Researcher: The target is the anaerobic ribonucleoside-triphosphate reductase-activating protein from Actinomycetes.

Target sequence: MRIAGVEPESVVDGPGVRFTVFAQGCALQCAGCQNPSSWDPCAGRSVPVGELTTQMDDAVLATGLTLSGGEASQQPAACAELAAHAHRIGWDVWCWSGHTVEALLRRARREADLAGMLEQVDVLVDGPFVLRRRSLTVPWRGSSNQRLIDMPATLAAGRAVEWRGSPEPEPSGSGGRAHGDWWA

Starting minibinder: MSIRKQKAMHRLYQARSYFTPEQFEQIRDFVRNTEGPSEEEIDSFLSSLGIKDPELIEFLRELFVYYLN

Structure prediction before any mutation:
Amino acid sequence: MRIAGVEPESVVDGPGVRFTVFAQGCALQCAGCQNPSSWDPCAGRSVPVGELTTQMDDAVLATGLTLSGGEASQQPAACAELAAHAHRIGWDVWCWSGHTVEALLRRARREADLAGMLEQVDVLVDGPFVLRRRSLTVPWRGSSNQRLIDMPATLAAGRAVEWRGSPEPEPSGSGGRAHGDWWA
Amino acid sequence: MSIRKQKAMHRLYQARSYFTPEQFEQIRDFVRNTEGPSEEEIDSFLSSLGIKDPELIEFLRELFVYYLN
Repeated sequence: MRIAGVEPESVVDGPGVRFTVFAQGCALQCAGCQNPSSWDPCAGRSVPVGELTTQMDDAVLATGLTLSGGEASQQPAACAELAAHAHRIGWDVWCWSGHTVEALLRRARREADLAGMLEQVDVLVDGPFVLRRRSLTVPWRGSSNQRLIDMPATLAAGRAVEWRGSPEPEPSGSGGRAHGDWWA
Repeated sequence: MSIRKQKAMHRLYQARSYFTPEQFEQIRDFVRNTEGPSEEEIDSFLSSLGIKDPELIEFLRELFVYYLN
């Protein structure tokens, strides 16, 4: 897997202490345009997945895996392996993507490895980072257009389902209206 | 790495596509190696990057002021 780095004890990349893997994005999209030779040392390194899973086993303070960095969905087979290992050791899996979940689901119809990766993600932070919509105060989202997606619920529903794991309680009495009886 | 610097790194990685590899590494090193920078130090560093987009400069200034002080 090509990575930009690892933070074995992050407290900012999701709930609790995260083992964060910063996936390297596609070289053609971001940094290869100006000086490919200078870019290559900063483009990350190739690390065997087994080395990363060994580091996960040694990260005794972490309680979850976070897949972040450039674009994890461009390395779906490796990310699926890491995520499956995370679940085997009792961790949850958070993932950042610059794509919307709708776009990822469309790709997953044609890309079996991506479908396998998405099945291993518990929470997806989806959508592009938009500089002019940036916020320093919103938890985990970099810009106001991004969403926290409950991936298992989304896969089951066939449409985006927002994650409701926020520690903030909702006020009682905020009512959903009963939908009309569509049987009638 | 301190919690503040972890937050700065998280935000920097979200914006990674806005930078060349050389700019990104320089910014990352500044975040890792700098504590409590003055406005003059921040301005001097930002000037050295060759970034012309004023909104991107403002993003970096916010990042450094908010998380490195």

Modeller: Every structure here is computed, so each effect on binding is a prediction rather than a measurement.

Researcher: Does changing the binder's tyrosine 13 to methionine strengthen its predicted hold on the target?

Modeller: No, predicted binding stays roughly where it was. Tyrosine, on helix 1, lies against target Phe22 and Gly69, while methionine keeps only Gly69. New hydrogen bonds from binder His10 and Arg11 to the target backbone may offset that loss. The starting design remains the incumbent, the best so far.

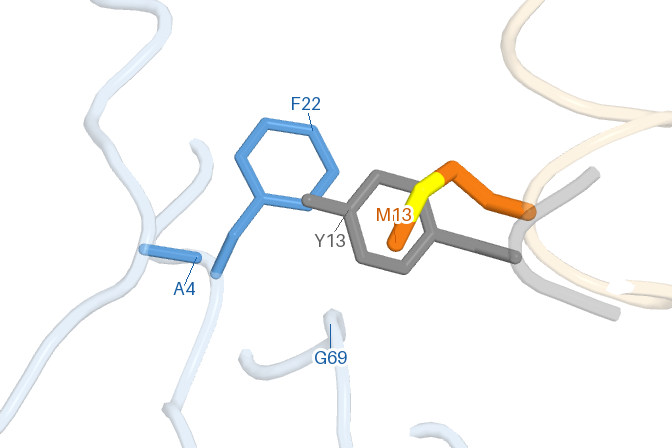
Tyrosine 13 to methionine, with the old side chain gray, the new one orange, and target Ala4, Phe22 and Gly69 blue. Dashes in these pictures mark polar contacts in a single prediction; only those that persist from model to model count as bonds in the text.

Researcher: Does histidine 10 to glutamine gain or lose predicted affinity?

Modeller: It gains predicted affinity and becomes the incumbent. Histidine, on helix 1, hydrogen-bonds to target Asp13 and touches Trp96; glutamine bonds to the backbone of target Val12 instead. Binder Gln14 now reaches target Trp96 and Gln146, and binder Arg11 meets target Gly142, so the flexible amide may let its neighbours settle better.

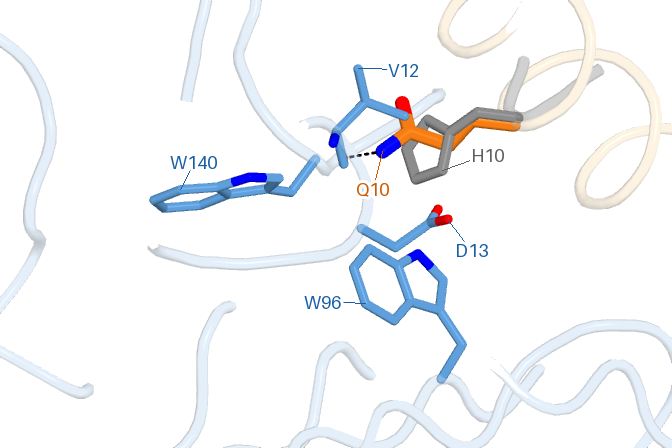
Histidine 10 to glutamine, with target Val12, Asp13, Trp96 and Trp140.

Researcher: Claim: the phenylalanine 59 to valine design and the incumbent are predicted to bind about equally. True or false?

Modeller: False; it is predicted to bind far worse. This helix 4 ring rests against target Phe129, Leu131 and Arg134. With valine, the binder cannot be placed reliably, probably because so short a side chain cannot cover that largely nonpolar patch.

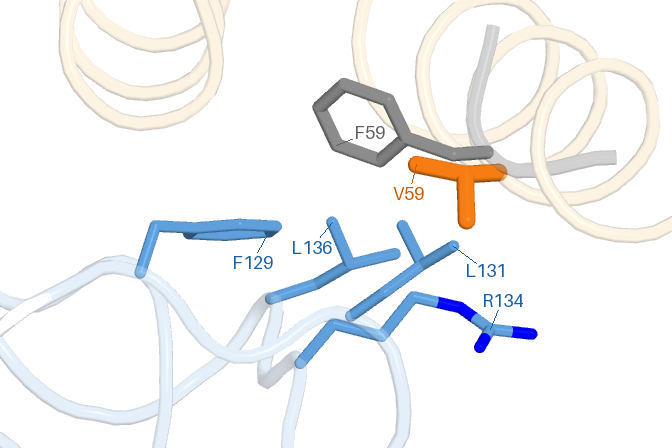
Phenylalanine 59 to valine, with target Phe129, Leu131, Arg134 and Leu136.

Researcher: Statement: phenylalanine 24 to valine would impair modelled recognition of the target. True?

Modeller: True, modelled recognition is severely impaired. Phenylalanine reaches from helix 2 to target Trp39, and with valine no trustworthy bound arrangement emerges. The broad contact between aromatic rings may be what is missing.

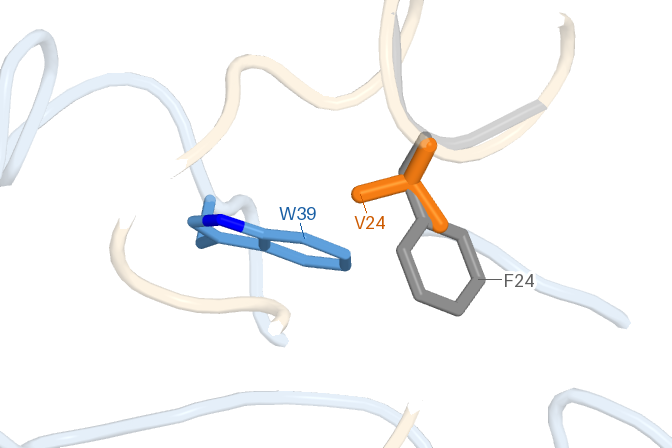
Phenylalanine 24 to valine, laid onto the earlier design's pose, with target Trp39.

Researcher: Does alanine 15 to isoleucine strengthen predicted binding?

Modeller: No, predicted binding gets much weaker. This helix 1 alanine sits against target Phe129, and isoleucine leaves the binder's position uncertain. I infer that the space fits a methyl group but not a bulky, branched chain.

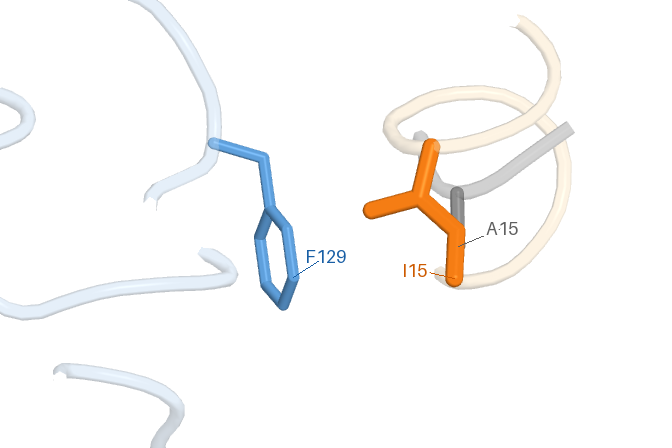
Alanine 15 to isoleucine, with target Phe129.

Researcher: Explain whether tyrosine 18 to tryptophan gains or loses computed affinity against the incumbent.

Modeller: It loses computed affinity. Tyrosine, on helix 1, contacts target Phe129 and Leu131 and hydrogen-bonds to the latter's backbone. Tryptophan touches both and adds target Gly32, but bonds to the Phe129 backbone instead. Binder Gln14 also loses target Phe129, and binder Arg11 loses target Gly142, suggesting that the larger ring disturbs the helix's fit.

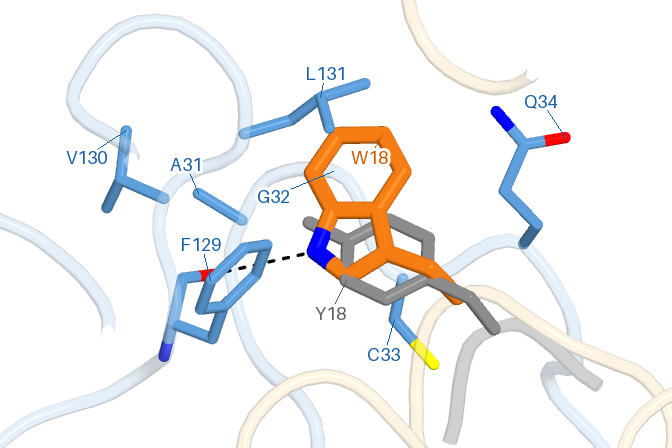
Tyrosine 18 to tryptophan, with target Gly32, Phe129, Val130 and Leu131.

Researcher: Claim: tyrosine 66 to alanine leaves predicted binding about equal. True or false?

Modeller: False; this design is predicted to bind better and becomes the incumbent. Tyrosine, on helix 4, leans on target Leu136 and Trp182, whereas alanine only grazes Leu136. Binder Arg16 gains a salt bridge to target Glu71, and binder Gln10 switches from the backbone of target Val12 to that of Trp140. Removing bulk may allow better seating elsewhere.

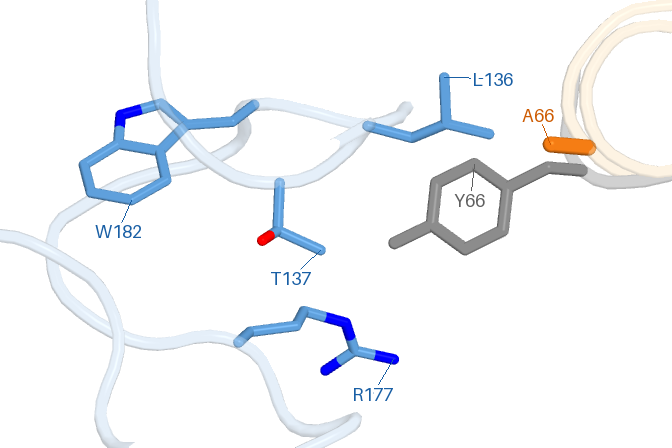
Tyrosine 66 to alanine, with target Leu136, Thr137, Arg177 and Trp182.

Researcher: Statement: on this new incumbent, phenylalanine 24 to valine would impair predicted recognition. True?

Modeller: True, predicted recognition suffers greatly. The contact with target Trp39 disappears, valine finds no lasting partner, and the binder shifts. Binder Lys7 and Arg11 gain salt bridges to target Glu170, but these apparently cannot compensate for the lost ring and the disrupted helix 1 contacts.

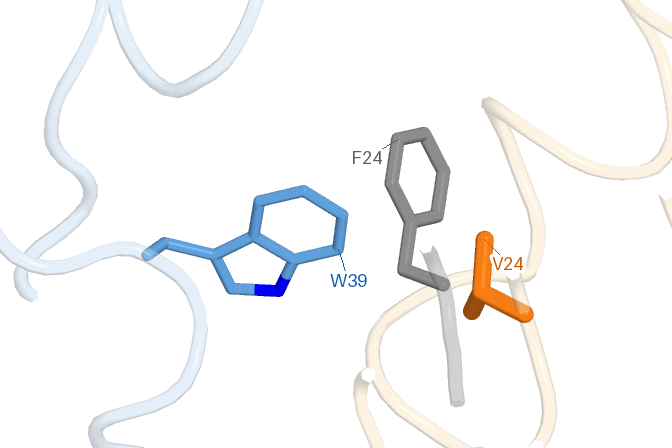
Phenylalanine 24 to valine, with target Trp39.

Researcher: Does glutamate 62 to methionine strengthen the modelled hold?

Modeller: No, modelled binding gets far weaker. Glutamate, on helix 4, forms a salt bridge with target Arg134, and the methionine design yields no dependable complex. A neutral side chain cannot supply that charge pairing, which is the likely cause.

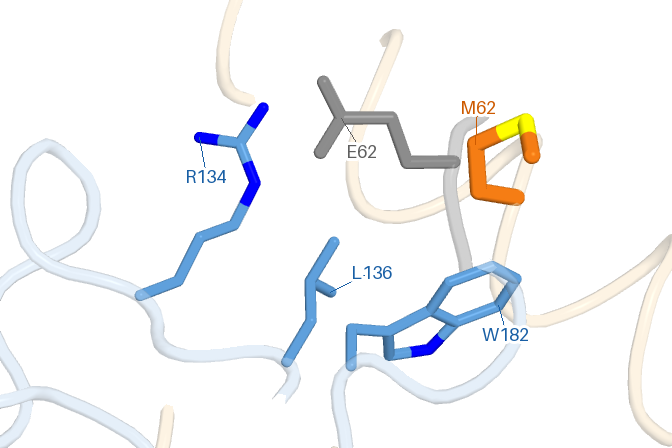
Glutamate 62 to methionine, with target Arg134, Leu136 and Trp182.

Researcher: Is glutamine 6 to isoleucine expected to gain or lose affinity?

Modeller: It is expected to lose a great deal. Both side chains touch target Val12 from helix 1, but isoleucine cannot make glutamine's hydrogen bond to the backbone of target Val11. Bonds from binder Gln10 to target Trp140 and binder Gln14 to target Gln146 also vanish, so the disturbance seems to spread along the helix.

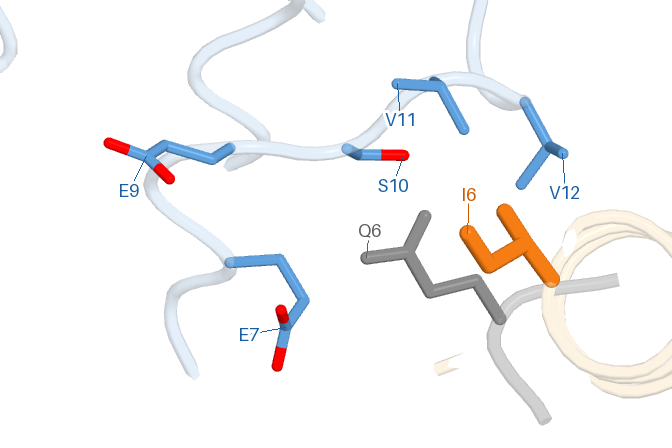
Glutamine 6 to isoleucine, with target Glu9, Val11 and Val12.

Researcher: Claim: the phenylalanine 19 to leucine design matches the incumbent in predicted binding. True or false?

Modeller: False; it is predicted to bind worse. This loop phenylalanine only brushes target Asn35 and Trp39, and leucine makes no consistent contact. The cost may be indirect: binder Glu25 comes near the like-charged target Asp40, binder Arg11 loses its bond to target Val138, and binder Gln14 leaves target Trp96.

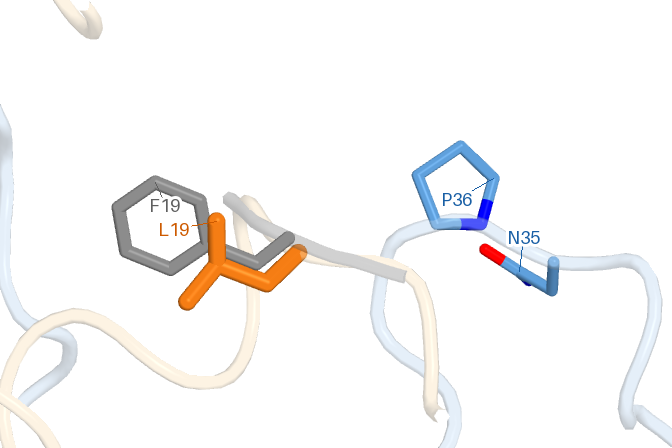
Phenylalanine 19 to leucine, with target Asn35 and Pro36.

Researcher: Statement: tyrosine 18 to serine would impair computed recognition. True?

Modeller: True, computed recognition falls sharply. Serine only skims target Phe129 and loses both the packing and the backbone hydrogen bond at target Leu131. It keeps a hydroxyl, but presumably lacks the reach and nonpolar surface that the ring provides.

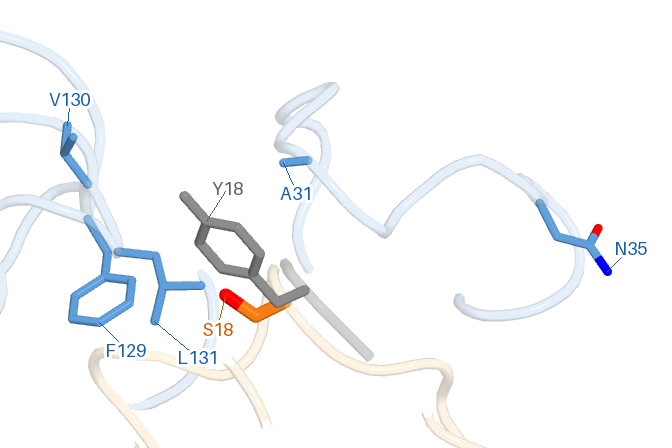
Tyrosine 18 to serine, with target Phe129, Val130 and Leu131.

Researcher: Does glutamate 55 to lysine strengthen predicted binding?

Modeller: No, predicted binding becomes much weaker. This helix 4 glutamate lies along target Leu131 and Arg132 and forms a salt bridge with Arg134. With lysine, no convincing placement is found. A positive charge beside those arginines would plausibly turn attraction into repulsion.

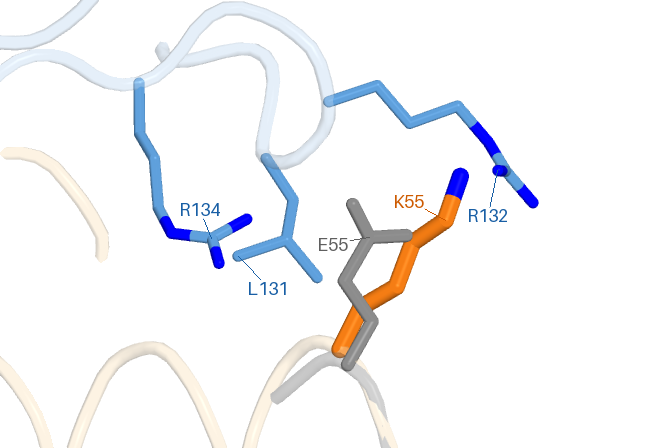
Glutamate 55 to lysine, laid onto the earlier design's pose, with target Leu131, Arg132 and Arg134.

Researcher: Explain whether lysine 7 to leucine gains or loses modelled affinity.

Modeller: It gains modelled affinity and becomes the incumbent. Lysine, on helix 1, touches target Val12 and Trp183; leucine keeps only Val12. Binder Gln10 also returns from the backbone of target Trp140 to that of Val12. Leucine may suit the nonpolar valine better because it covers it without bringing a charge along.

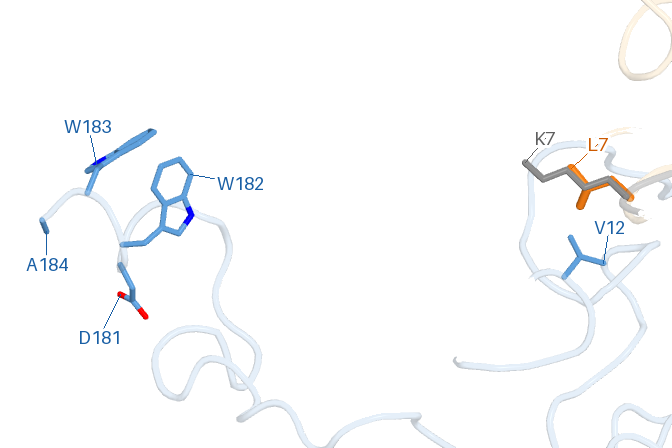
Lysine 7 to leucine, with target Val12, Trp182 and Trp183.

Researcher: Claim: glutamine 6 to histidine leaves computed binding about equal. True or false?

Modeller: False; computed binding is far worse. In this incumbent, glutamine simply rests against target Val12. Histidine keeps that contact, adds target Glu7 and Phe22, and hydrogen-bonds to target Asp13, as binder Gln10 now does too. These added contacts do not explain the loss.

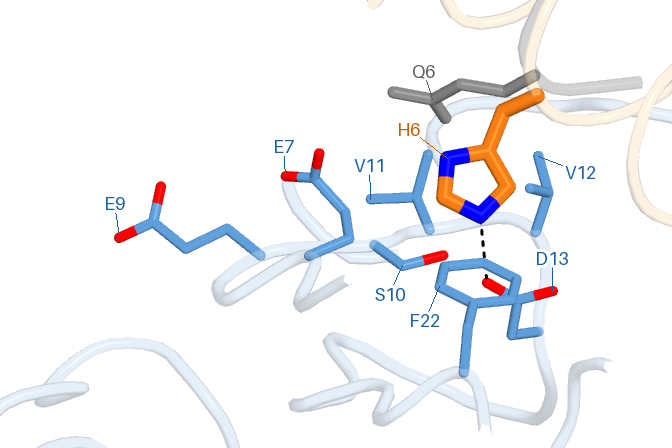
Glutamine 6 to histidine, with target Glu7, Val12, Asp13 and Phe22.

Researcher: Statement: with binder Leu7 in place, phenylalanine 24 to valine would impair predicted recognition. True?

Modeller: True, predicted recognition is again badly impaired. Valine fails to hold target Trp39, the binder moves, and the salt bridge from binder Arg16 to target Glu71 breaks. The same outcome on different incumbents suggests that this ring helps set the binder's orientation.

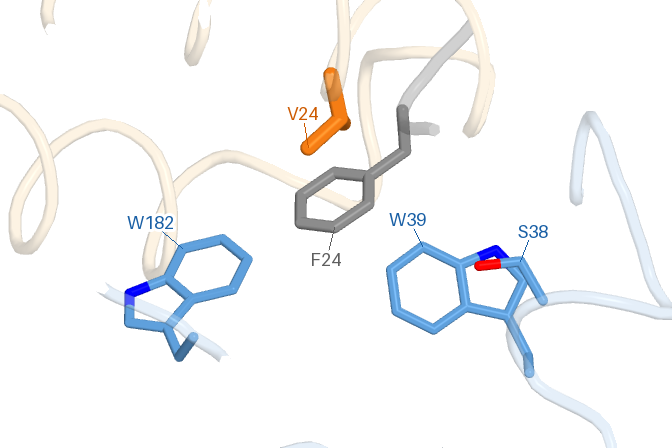
Phenylalanine 24 to valine, with target Ser38, Trp39 and Trp182.

Researcher: Does tyrosine 18 to threonine strengthen the predicted hold?

Modeller: No, predicted binding gets weaker. Threonine stays against target Phe129 but gives up target Leu131. As with tryptophan and serine, the hydrogen bond to the Leu131 backbone goes and binder Gln14 loses Phe129, so tyrosine's particular shape and hydroxyl position appear to matter.

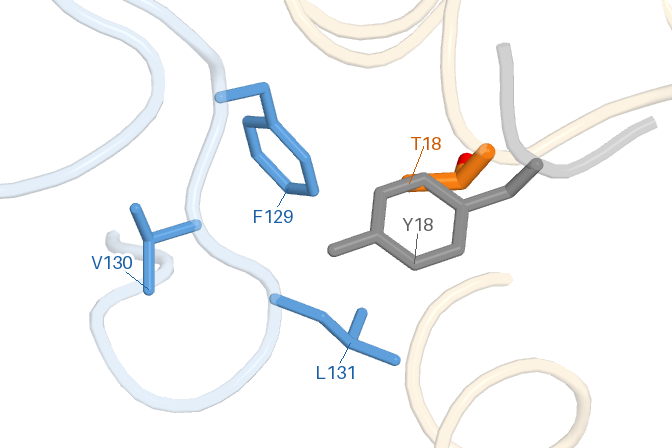
Tyrosine 18 to threonine, with target Phe129, Val130 and Leu131.

Researcher: Does arginine 16 to lysine gain or lose predicted affinity?

Modeller: Neither; predicted affinity is about conserved, and the incumbent stays. Arginine, on helix 1, contacts target Cys26, Trp39 and Gly70, bonds to the Gly70 backbone and pairs with Glu71. Lysine just touches Gly70 and bonds to the backbone of target Gly25. That bond, with a new one from binder Tyr18 to the backbone of target Phe129, may make up the difference.

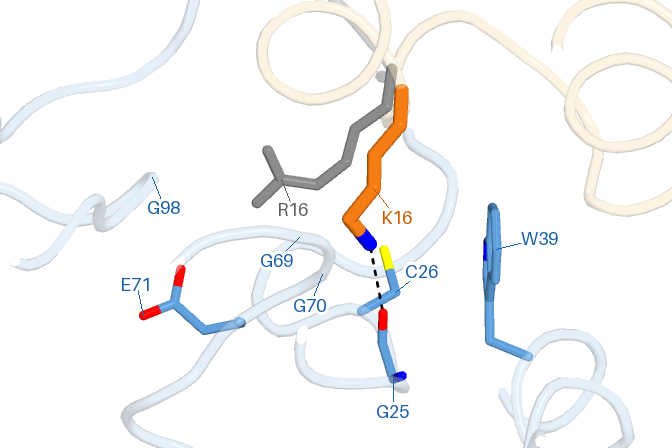
Arginine 16 to lysine, with target Gly25, Cys26, Trp39, Gly70 and Glu71.

Researcher: Which design is best overall?

Modeller: The one combining histidine 10 to glutamine, tyrosine 66 to alanine and lysine 7 to leucine. It is predicted to bind far better than the start, and its interface is modelled with confidence.

Final sequence: MSIRKQLAMQRLYQARSYFTPEQFEQIRDFVRNTEGPSEEEIDSFLSSLGIKDPELIEFLRELFVAYLN

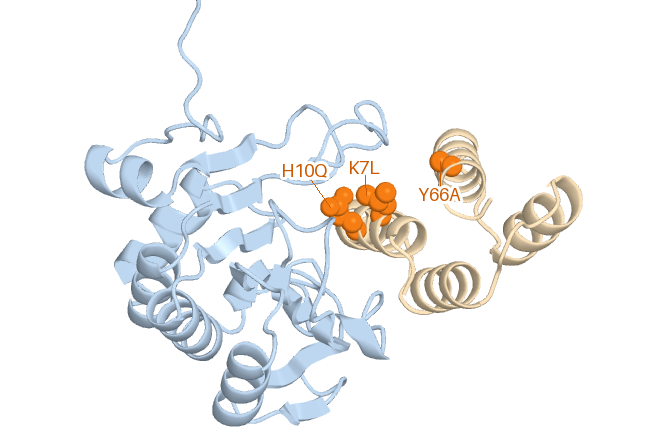
The whole final complex, with the target pale blue, the binder pale orange, and side chains that differ from the start as orange spheres.

Researcher: What does this target want from a binder?

Modeller: The predictions favor a close fit around target Phe129 and Leu131, supplied by binder Tyr18, aromatic Phe59 and small Ala15. They also favor binder Phe24 against target Trp39, and negative charge at binder positions 55 and 62, facing target Arg134.

Along helix 1, they favor glutamine at 6, nonpolar leucine at 7 and glutamine at 10, all gathered around target Val12. Binder Arg11 and Gln14 hydrogen-bond to the backbone of the target loop from Ser135 to Gly142, though no change tests them directly. Binder position 13 tolerates methionine, 16 tolerates lysine, and 66 does better with alanine than tyrosine.

The predictions argue against shrinking the binder's rings at 18, 19, 24 or 59, adding bulk at 15 or 18, putting isoleucine or histidine at 6, and removing or reversing the negative charges that face target Arg134.